# Acyl carrier protein and an antibody Fv: mutants to predict

Target, acyl carrier protein from Cellvibrio (possibly one domain of it): MIHTRDSLLTRIADILQEQFDVEPGSITLDSRLREDLDIDSIDAVNLMIELKSITAKQITLENFHQVKTIGDLIDAILAFLSQENAQGQAAH

Starting binder, an antibody Fv numbered sequentially along each chain: VH: QVQLQQSGAELMKPGASVKISCKATGYAFTKLDMAWVKQRPGHGLEWIGEIDPQYGNTNYNEKFKGKATFTADTSSNTAYMQLSSLTSEDSAVYYCARLIHLFLIFDYWGQGTTLTVSS VL: DIQMTQTTSSLSASLGDRVTISCRASQDISNLLNWYQQKPDGTVKLLIYYTSNLQSGVPSRFSGSGSGTDYSLTISNLEQEDIATYFCQQGGSYPITFGGGTKLEIK

Predicted structure:
């Protein structure tokens, strides 16, 4: 699976429109999950799990403590996947 | 290491205002929200609200709108809570706590500030 | 608003015991449940976040479990320093709400 800022933004936008009724024009990298999009913590966790980029058990403070915008969420996911690649390569 | 140092105990009369401070060290002050929590005997812990020190936007518990006002000074890494029109119901211990906004976790707490309001 | 209930307000146990403290949410909070320890001097610390993750520096004798509306904190091999009041808190939605607390005493 290819993980880029654009591919994650597209997938996040699809989920937000289909499952959370978010207006497409309001979905940008600068959109704030809570204040702009009305996405609460439960929604954010479900969104991350729906992306299949992270499991519920992998959600930790180290990886996601500074996330407020869609751009922040994407960057945190990409950083987590890069970290997992380095560790997983030693195990595989 | 993260440390939140609060101002000292306050003894106030009804109708006055008070400002409680919370100085943050050990992390980038503007990167995380600062929240405030009230503790009274018989009422447990109550979330008052939080401020984003970077942008100054606030979120208040509806119960405390008009009672509490948050500010932050990024030059001194200090958050403030002002309580106005004090009554005996405002007598409590008040904590500042660092808020992990995505999951609503209070990961580090100040030592608490005791406020006593008496006539 | 999501109500958080800790039905046991105080609990006595002996050193070395296993203690379980319960917390119930008024609706499903999808494991967004945190636990805090308040020492007798008023000091508050995060113990567990997201149901079962230990905060840095917390002893491994603390553990958390649960799902949906029912959650618990377990302290194995109880020590004198564990005398405190324990609060649960939901992180699922605003307003942020806490349980009423469970005061743990050593017999």
């Amino acid at each position: 699976m290819i993980h880029t800022r654009d591919s994650l933004l597209t997938r996040i936008a699809d989920i937000l429109q289909e499952q959370f009724d978010v207006e497409p024009g309001s979905i940008t990298l600068d959109s704030r999950l809570r204040e702009d999009l009305d996405i609460d913590s439960i929604d954010a966790v479900n969104l991350m799990i729906e992306l299949k980029s992270i499991t519920a058990k992998q959600i930790t403070l180290e990886n996601f403590h500074q996330v407020k915008t869609i751009g922040d969420l994407i960057d945190a996911i990409l950083a987590f996947l890069s970290q997992e690649n380095a560790q997983g390569q030693a195990a595989h | 290491q993260v440390q939140l140092q609060q101002s000292g105990a306050e003894l106030m009369k009804p109708g006055a205002s008070v400002k409680i401070s919370c100085k943050a060290t050990g992390y980038a002050f503007t990167k995380l929200d600062m929240a405030w929590v009230k503790q009274r005997p018989g009422h447990g812990l109550e979330w008052i609200g939080e401020i984003d020190p970077q942008y100054g936007n606030t979120n208040y518990n509806e119960k405390f709108k008009g009672k509490a006002t948050f500010t932050a000074d990024t030059s001194s890494n200090t958050a403030y809570m002002q309580l106005s029109s004090l009554t005996s119901e405002d007598s409590a211990v008040y904590y500042c706590a660092r808020l992990i906004h995505l999951f609503l976790i209070f990961d580090y707490w100040g030592q608490g500030t005791t406020l006593t309001v008496s006539s | 608003d999501i109500q958080m209930t800790q039905t046991t307000s105080s609990l006595s146990a002996s050193l070395g015991d296993r203690v379980t403290i319960s917390c119930r949410a008024s609706q499903d909070i999808s494991n967004l449940l945190n636990w805090y320890q308040q020492k007798p001097d008023g000091t508050v610390k995060l113990l567990i976040y997201y149901t079962s993750n230990l905060q840095s520096g917390v002893p491994s004798r603390f553990s958390g479990s649960g799902s949906g509306t029912d959650y618990s904190l377990t302290i194995s091999n109880l020590e004198q320093e564990d005398i405190a009041t324990y609060f649960c808190q939901q992180g699922g939605s605003y307003p942020i709400t806490f349980g009423g607390g469970t005061k743990l005493e050593i017999k």

Every structure and outcome here is computed, and no experiment has tested any of them.

## 1. VH position 105 and VL position 30

The first mutant changes the starting design twice. I to S at position 105 of VH (CDR-H3) replaces a side chain resting on target L61. S to E at position 30 of VL (CDR-L1) replaces a small residue touching target I42. Classify the effect of the pair on interface affinity: enhancing, neutral, or detrimental?

Prediction: Detrimental, by a wide margin, so the starting design remains the running best. The model cannot place either new residue reliably. Perhaps polar serine and charged glutamate suit hydrophobic L61 and I42 poorly.

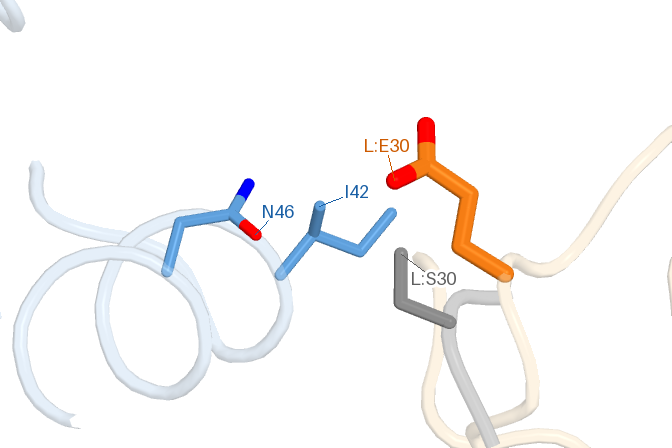
Close-up of S to E at position 30 of VL, with the old side chain gray, the new one orange and target residues I42 and N46 blue. Only one of the repeated predictions is pictured each time, with dashes for its possible hydrogen bonds; a bond that most other predictions lack is treated as absent in the text.

## 2. VH position 100 and VL position 53

This mutant of the starting design carries I to R at position 100 of VH (CDR-H3), where isoleucine contacts target L61 and H65. It also carries N to L at position 53 of VL (CDR-L2), where asparagine only grazes target I59. Does this pair weaken binding?

Prediction: Yes, it does, and severely; the running best is unchanged. Neither new side chain gets a dependable position. One likely problem is arginine's charge beside hydrophobic L61.

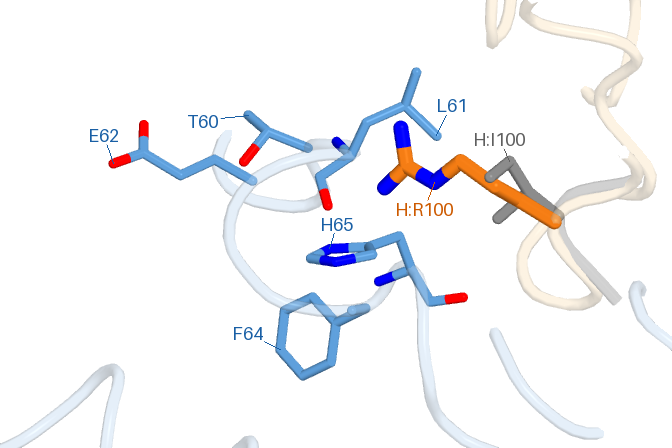
Close-up of I to R at position 100 of VH, laid onto the earlier design's pose, with target T60, L61, E62, F64 and H65.

## 3. VH position 104

In the starting design, L104 of VH (CDR-H3) lies against target R34. Does L to A at position 104 leave binding unchanged?

Prediction: No, binding goes down, clearly though not drastically, and the starting design stays in front. The new contacts are not resolved. Alanine is much smaller than leucine, so it probably covers less of R34.

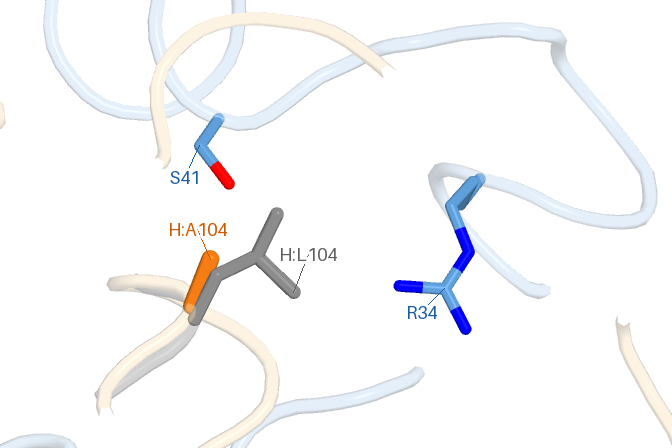
Close-up of L to A at position 104 of VH, with target R34 and S41.

## 4. VL position 92

G92 of VL, in CDR-L3 of the starting design, makes only slight contact with target D40, S41 and I42. Could G to Y at position 92 give the binder a tighter hold on the target?

Prediction: No, a much looser hold; the running best stands. The model loses confidence in how this region docks. A bulky tyrosine may simply not fit where glycine, with no side chain, sits close to the target.

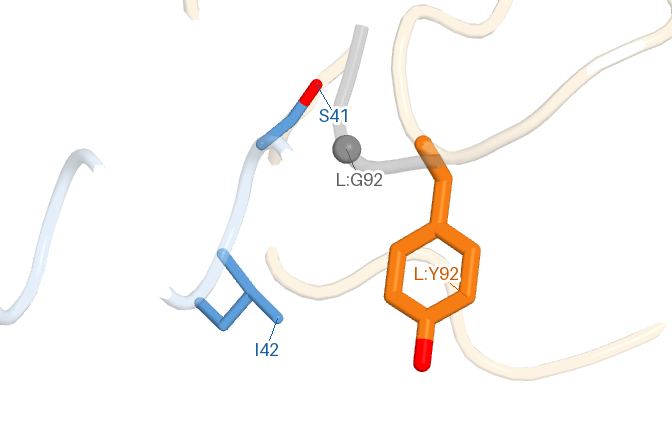
Close-up of G to Y at position 92 of VL, with target S41 and I42.

## 5. VH positions 100, 104 and 105, and VL position 30

Four substitutions enter the starting design together. In CDR-H3 of VH they are I to G at position 100 (touching target L61 and H65), L to M at position 104 (touching R34) and I to S at position 105 (touching L61). In CDR-L1 of VL, S to M at position 30 replaces a contact with I42. Evaluate this mutant: better binder, worse binder, or equivalent?

Prediction: Worse binder, by a large margin, and the running best is kept. None of the four new residues is placed with confidence. Glycine and serine both give up hydrophobic surface near L61, a plausible cause, but the shares cannot be separated.

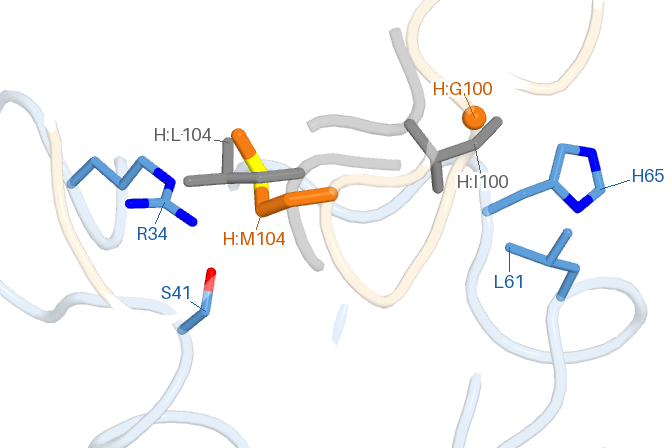
Close-up of L to M at position 104 and I to G at position 100 of VH, laid onto the earlier design's pose, with target R34, S41, L61 and H65.

## 6. VL position 50

Y50 of VL, in CDR-L2 of the starting design, contacts target V45. True or false: Y to R at position 50 would cost the binder some of its binding to the target.

Prediction: False; it gains binding, and this mutant becomes the running best. The R50 side chain hydrogen-bonds to the backbone of target A56 and I59 and also rests on I59, while F103 of VH loses its contact with F64. The new polar contacts presumably outweigh what is given up.

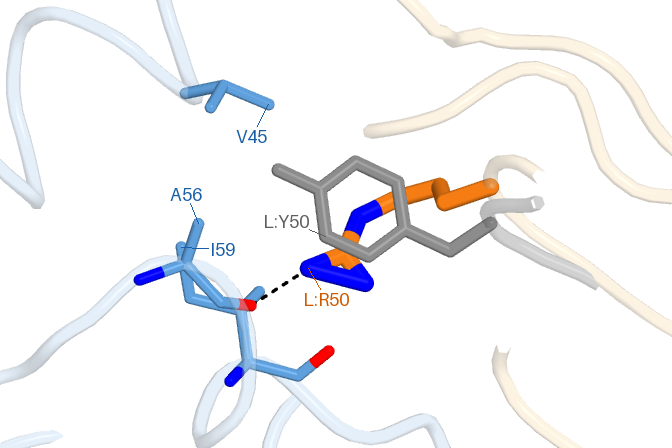
Close-up of Y to R at position 50 of VL, with target V45, A56 and I59.

## 7. VH positions 32 and 106, and VL positions 50 and 91

Four substitutions are added to the running best. In VH, L to F at position 32 (CDR-H1) replaces a residue touching target H65 and Q66, and F to M at position 106 (CDR-H3) changes one with no steady target contact. In VL, R to Y at position 50 restores the original tyrosine, removing the contacts with A56 and I59, and G to N at position 91 (CDR-L3) alters a residue whose backbone hydrogen-bonds to S41. Classify the effect on interface affinity: enhancing, neutral, or detrimental?

Prediction: Enhancing, strongly, and this mutant is the new running best. F32 keeps H65 and Q66, Y50 reaches V45 and L61, N91 only grazes S41, and M106 still touches nothing steadily. In VH, T30 gains a backbone hydrogen bond to K68, D52 packs against K68 and N57 hydrogen-bonds to E35, while I100, H101 and F103 lose contacts with L61, R34 and I59 respectively. An aromatic ring beside H65 may help, but no single change can be credited.

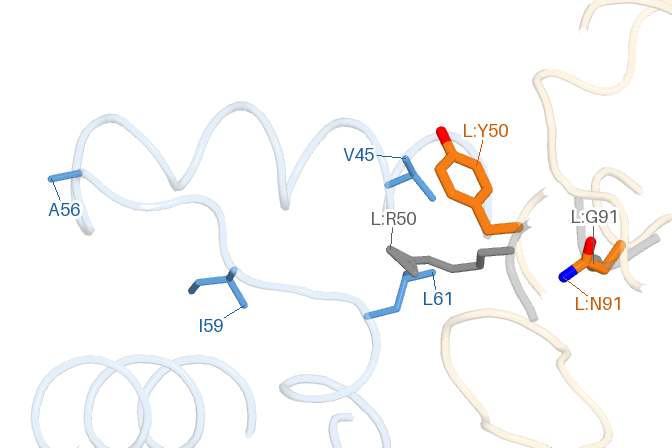
Close-up of R to Y at position 50 and G to N at position 91 of VL, with target V45, A56, I59 and L61.

## 8. VH positions 33, 52 and 100, and VL position 30

In the running best, D33 (CDR-H1) and D52 (CDR-H2) of VH both form salt bridges with target K68, though D52 also sits near like-charged E35. This mutant makes D to T at position 33, D to E at position 52, I to F at position 100 (which touches H65) and, in VL, S to G at position 30 (which grazes I42). Do these substitutions weaken binding?

Prediction: Yes, they do, heavily; the running best is retained. The model settles on no reliable contacts for the new residues. Threonine removes a negative charge facing K68, a likely cost among several possible ones.

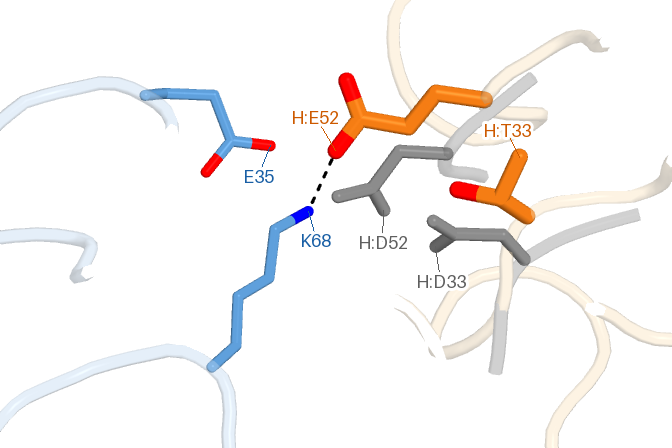
Close-up of D to E at position 52 and D to T at position 33 of VH, with target E35 and K68.

## 9. VH positions 31 and 32, and VL positions 32 and 53

The running best takes K to Y at position 31 (touching target Q66) and F to T at position 32 (touching H65 and Q66), both in CDR-H1 of VH. In VL it takes L to F at position 32 (CDR-L1, touching S41 and I42) and N to V at position 53 (CDR-L2, grazing L61). Does this leave binding unchanged?

Prediction: No, binding goes down by a large amount, and the running best holds. No replacement is confidently positioned. Losing the F32 ring beside H65 may contribute, but the four effects are entangled.

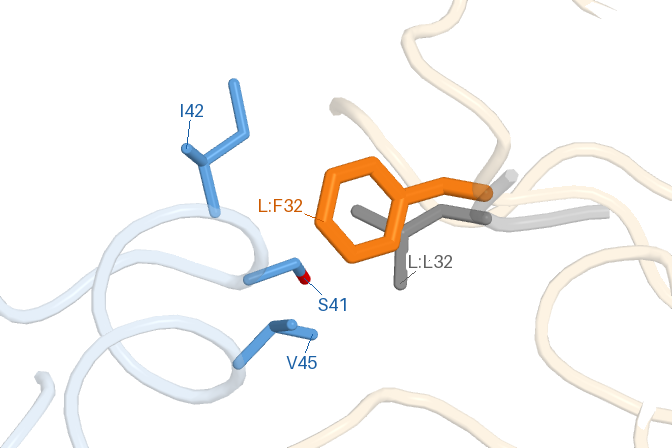
Close-up of L to F at position 32 of VL, with target S41, I42 and V45.

## 10. VH positions 32 and 101, and VL positions 49 and 91

In VH of the running best, F to E at position 32 replaces a contact with target H65 and Q66. H to Y at position 101 (CDR-H3) replaces a residue that hydrogen-bonds to E35, bonds to R34 through its backbone and packs on K68. In VL, Y to L at position 49 (framework) replaces contacts with L61 and E62, including a hydrogen bond to E62, and N to S at position 91 changes a residue grazing S41. Could this mutant have a tighter hold on the target?

Prediction: No, a far looser hold, and the running best stays. E32 keeps only Q66. Y101 contacts R34 and K68 and hydrogen-bonds to the backbone of R34, but loses E35. L49 keeps L61 without E62, and S91 still grazes S41. D52 no longer packs on K68, and N57 loses E35. Leucine cannot replace tyrosine's polar link to E62, which may be part of the cost.

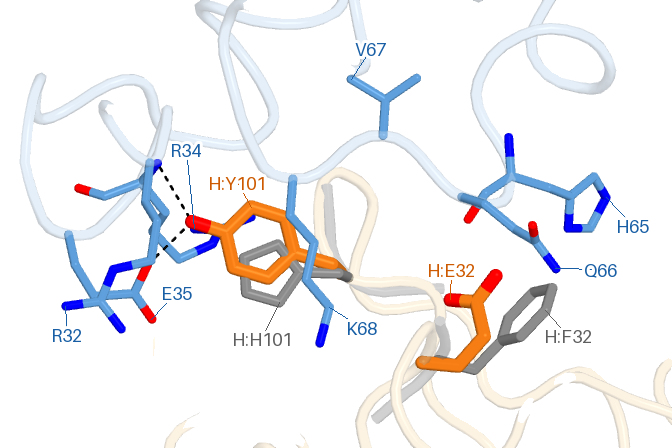
Close-up of H to Y at position 101 and F to E at position 32 of VH, with target R32, R34, E35, H65, Q66, V67 and K68.

## 11. VH positions 32, 55 and 100, and VL position 91

This mutant of the running best has F to L at position 32 (touching target H65 and Q66), Y to P at position 55 (CDR-H2, touching R32) and I to V at position 100 (touching H65) in VH, plus N to I at position 91 (grazing S41) in VL. Evaluate it: better binder, worse binder, or equivalent?

Prediction: Worse binder, by a wide margin; the running best is unchanged. L32 keeps H65 but not Q66, P55 has no steady contact, V100 touches L61 and H65, and I91 still grazes S41. The L102 backbone bond to S41 and the Y49 bond to E62 also vanish. Proline is smaller than tyrosine, which may explain the loss at R32, though not the whole result.

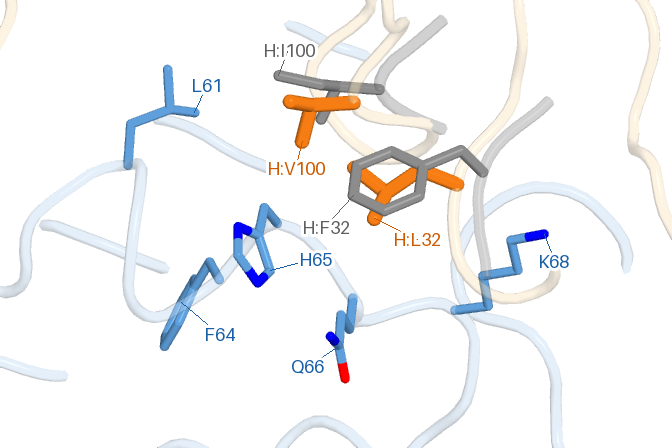
Close-up of F to L at position 32 and I to V at position 100 of VH, with target L61, F64, H65, Q66 and K68.

## 12. VH position 103

F103 of VH, in CDR-H3 of the running best, nestles among target A44, V45, M48, L61 and F64. True or false: F to V at position 103 would cost the binder some of its binding to the target.

Prediction: True, much binding is lost, and the running best remains. V103 touches only L61. N57 also loses its bond to E35, and L102 its backbone bond to S41. Valine is probably too small to fill the space phenylalanine occupies.

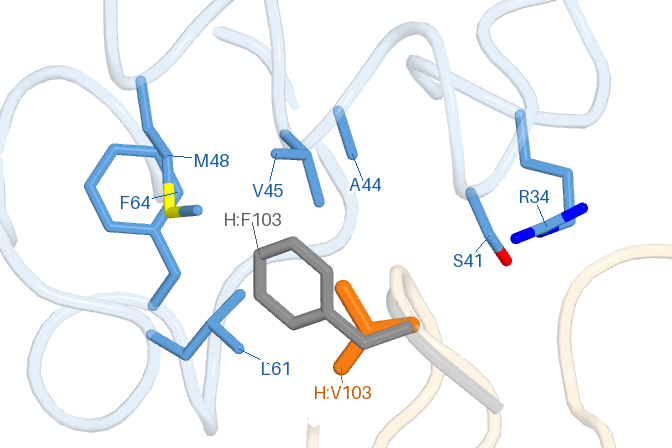
Close-up of F to V at position 103 of VH, with target R34, S41, A44, V45, M48, L61 and F64.

## 13. VH positions 101 to 104

Four neighbors in CDR-H3 of the running best change at once: H to Y at position 101 (contacting target R34, E35 and K68), L to T at position 102 (packing on L33, A44 and V67, with backbone bonds to R34 and S41), F to Y at position 103 (among A44, V45, M48, L61 and F64) and L to T at position 104 (on R34). Classify the effect on interface affinity: enhancing, neutral, or detrimental?

Prediction: Detrimental, to a large degree, so the running best is kept. The new loop has no trustworthy placement. Adding hydroxyl groups along a largely hydrophobic contact is a likely drawback, but the blame cannot be divided.

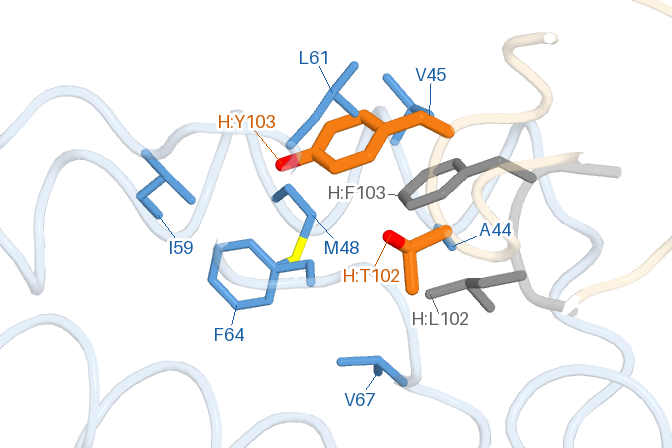
Close-up of F to Y at position 103 and L to T at position 102 of VH, with target A44, V45, M48, I59, L61, F64 and V67.

## 14. VH positions 31, 54, 100 and 101

This mutant of the running best combines K to S at position 31 (touching target Q66), Q to K at position 54 (CDR-H2, grazing K68), I to L at position 100 (touching H65) and H to L at position 101 (contacting R34, E35 and K68), all in VH. Does it weaken binding?

Prediction: Yes, it does, greatly, and the running best stands. The model offers no firm contacts for the new residues. K54 brings positive charge toward positively charged K68, so repulsion may play a part.

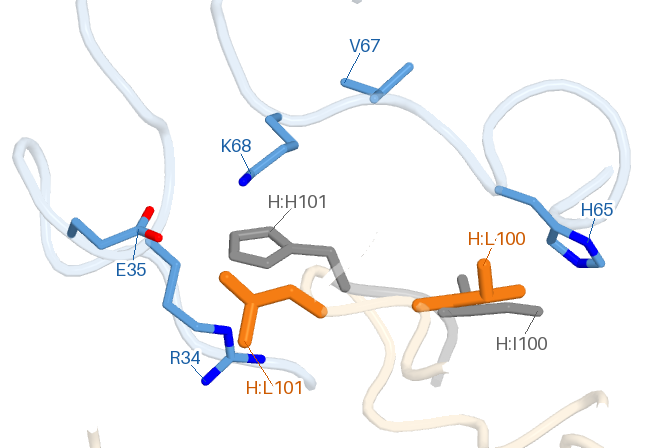
Close-up of H to L at position 101 and I to L at position 100 of VH, with target R34, E35, H65, V67 and K68.

## 15. VH positions 32 and 52

The running best receives F to T at position 32, which touches target H65 and Q66, and D to N at position 52, which forms a salt bridge with K68 while lying near E35. Both are in VH. Does this leave binding unchanged?

Prediction: No, binding goes down sharply; the running best is unaltered. T32 hydrogen-bonds to the backbone of H65, and N52 hydrogen-bonds to K68. R98, I100 and H101 gain contacts with H65, L61 and R34, but T30, Y55 and N57 lose theirs with K68, R32 and E35. Neutral asparagine cannot form a salt bridge, a probable part of the loss.

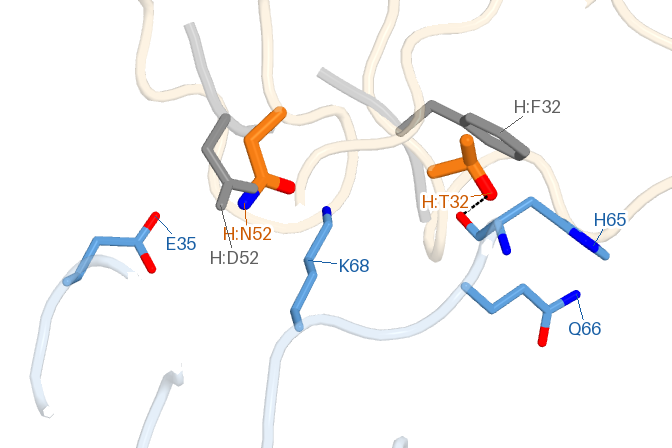
Close-up of F to T at position 32 and D to N at position 52 of VH, with target E35, H65, Q66 and K68.

## 16. VH position 100, alone

I100 of VH rests on target H65 in the running best. Could I to L at position 100 give the binder a tighter hold on the target?

Prediction: No, a much looser hold, and the running best persists. L100 still touches H65, while neighboring L102 loses V67. These contacts alone hardly explain so large a drop; the different branching of the side chain may matter.

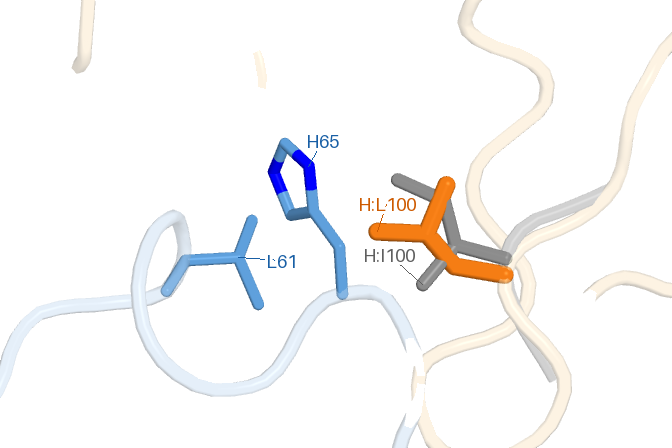
Close-up of I to L at position 100 of VH, with target L61 and H65.

## 17. VL positions 30 and 94

Two VL residues change in the running best: S to P at position 30 (CDR-L1), which grazes target I42, and Y to R at position 94 (CDR-L3), which grazes R34. Evaluate the pair: better binder, worse binder, or equivalent?

Prediction: Better binder, by a clear margin, and this mutant becomes the running best. P30 now packs on I42, while R94 sits near like-charged R34. In VH, H101 gains packing on R34 but loses its bond to E35. Proline's hydrophobic surface plausibly suits I42; the contacts show no clear benefit from R94.

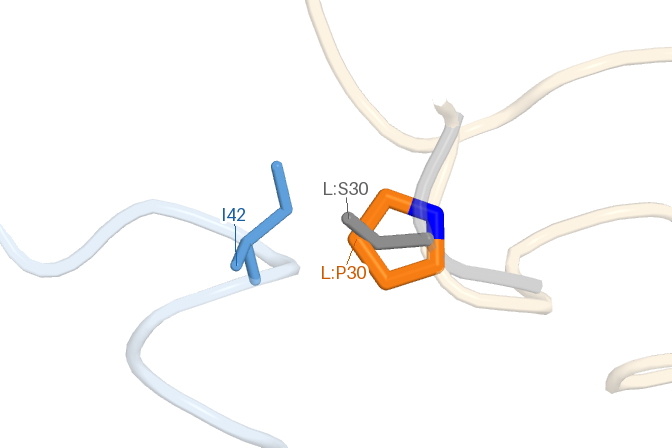
Close-up of S to P at position 30 of VL, with target I42.

## 18. VH positions 33 and 102

The running best takes D to W at position 33, which forms a salt bridge with target K68, and L to E at position 102, which packs on L33, A44 and V67 and makes backbone bonds to R34 and S41. Both are in VH. True or false: this pair would cost the binder some of its binding to the target.

Prediction: True, a great deal of binding is lost, and the running best is retained. Neither residue is modelled with confidence. Tryptophan removes a charge that pairs with K68, and glutamate puts one among hydrophobic residues; either could be responsible.

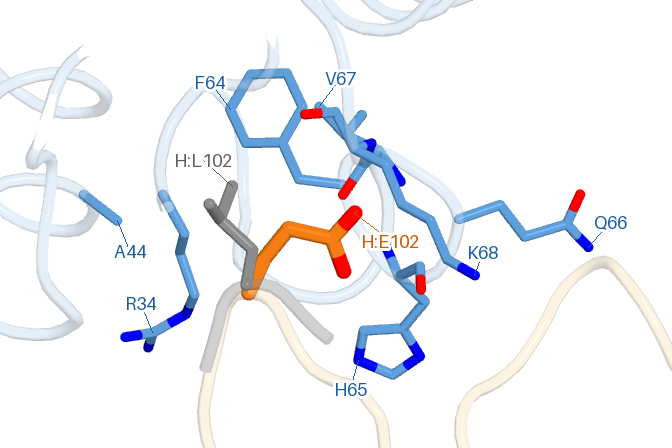
Close-up of L to E at position 102 of VH, laid onto the earlier design's pose, with target R34, A44, F64, H65, Q66, V67 and K68.

## The final design

The overall best is mutant 17, predicted to bind far better than the starting design. It differs by F32 and M106 in VH and by P30, N91 and R94 in VL.

Final binder: VH: QVQLQQSGAELMKPGASVKISCKATGYAFTKFDMAWVKQRPGHGLEWIGEIDPQYGNTNYNEKFKGKATFTADTSSNTAYMQLSSLTSEDSAVYYCARLIHLFLIMDYWGQGTTLTVSS VL: DIQMTQTTSSLSASLGDRVTISCRASQDIPNLLNWYQQKPDGTVKLLIYYTSNLQSGVPSRFSGSGSGTDYSLTISNLEQEDIATYFCQQNGSRPITFGGGTKLEIK

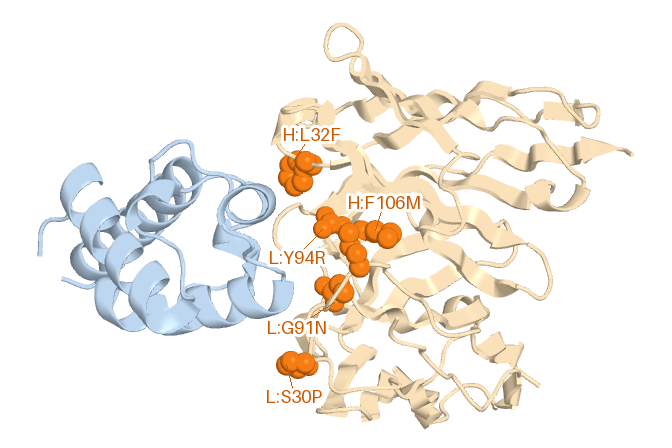
The whole final complex, target pale blue and binder pale orange, with side chains that differ from the start shown as orange spheres.

## What this target wants from a binder

The predictions favor a hydrophobic CDR-H3 in VH. Position 103 wants a large aromatic side chain among target A44, V45, L61 and F64, since valine alone is costly. Position 100 favors isoleucine: leucine alone fares far worse, and arginine, glycine, phenylalanine and valine all appear in losing groups. Leucine at position 104 covers R34 better than alanine. Leucine at position 102 also looks valuable, though it is only ever changed alongside other residues.

Target K68 favors negative charge, supplied by D33 and D52 of VH. Every mutant that changes either one loses, but always with other substitutions present. Phenylalanine at position 32, beside H65 and Q66, arrives with a large gain and is absent from several losing groups, so the support is suggestive rather than isolated.

In VL, the predictions favor keeping glycine at position 92, where tyrosine alone does badly. Position 50 accepts either arginine or tyrosine. Proline at position 30 looks promising against I42, but its gain is shared with R94.

What to avoid, on this evidence, is polar or charged groups against the hydrophobic patch, shrinking the side chains that fill it, and extra positive charge near K68.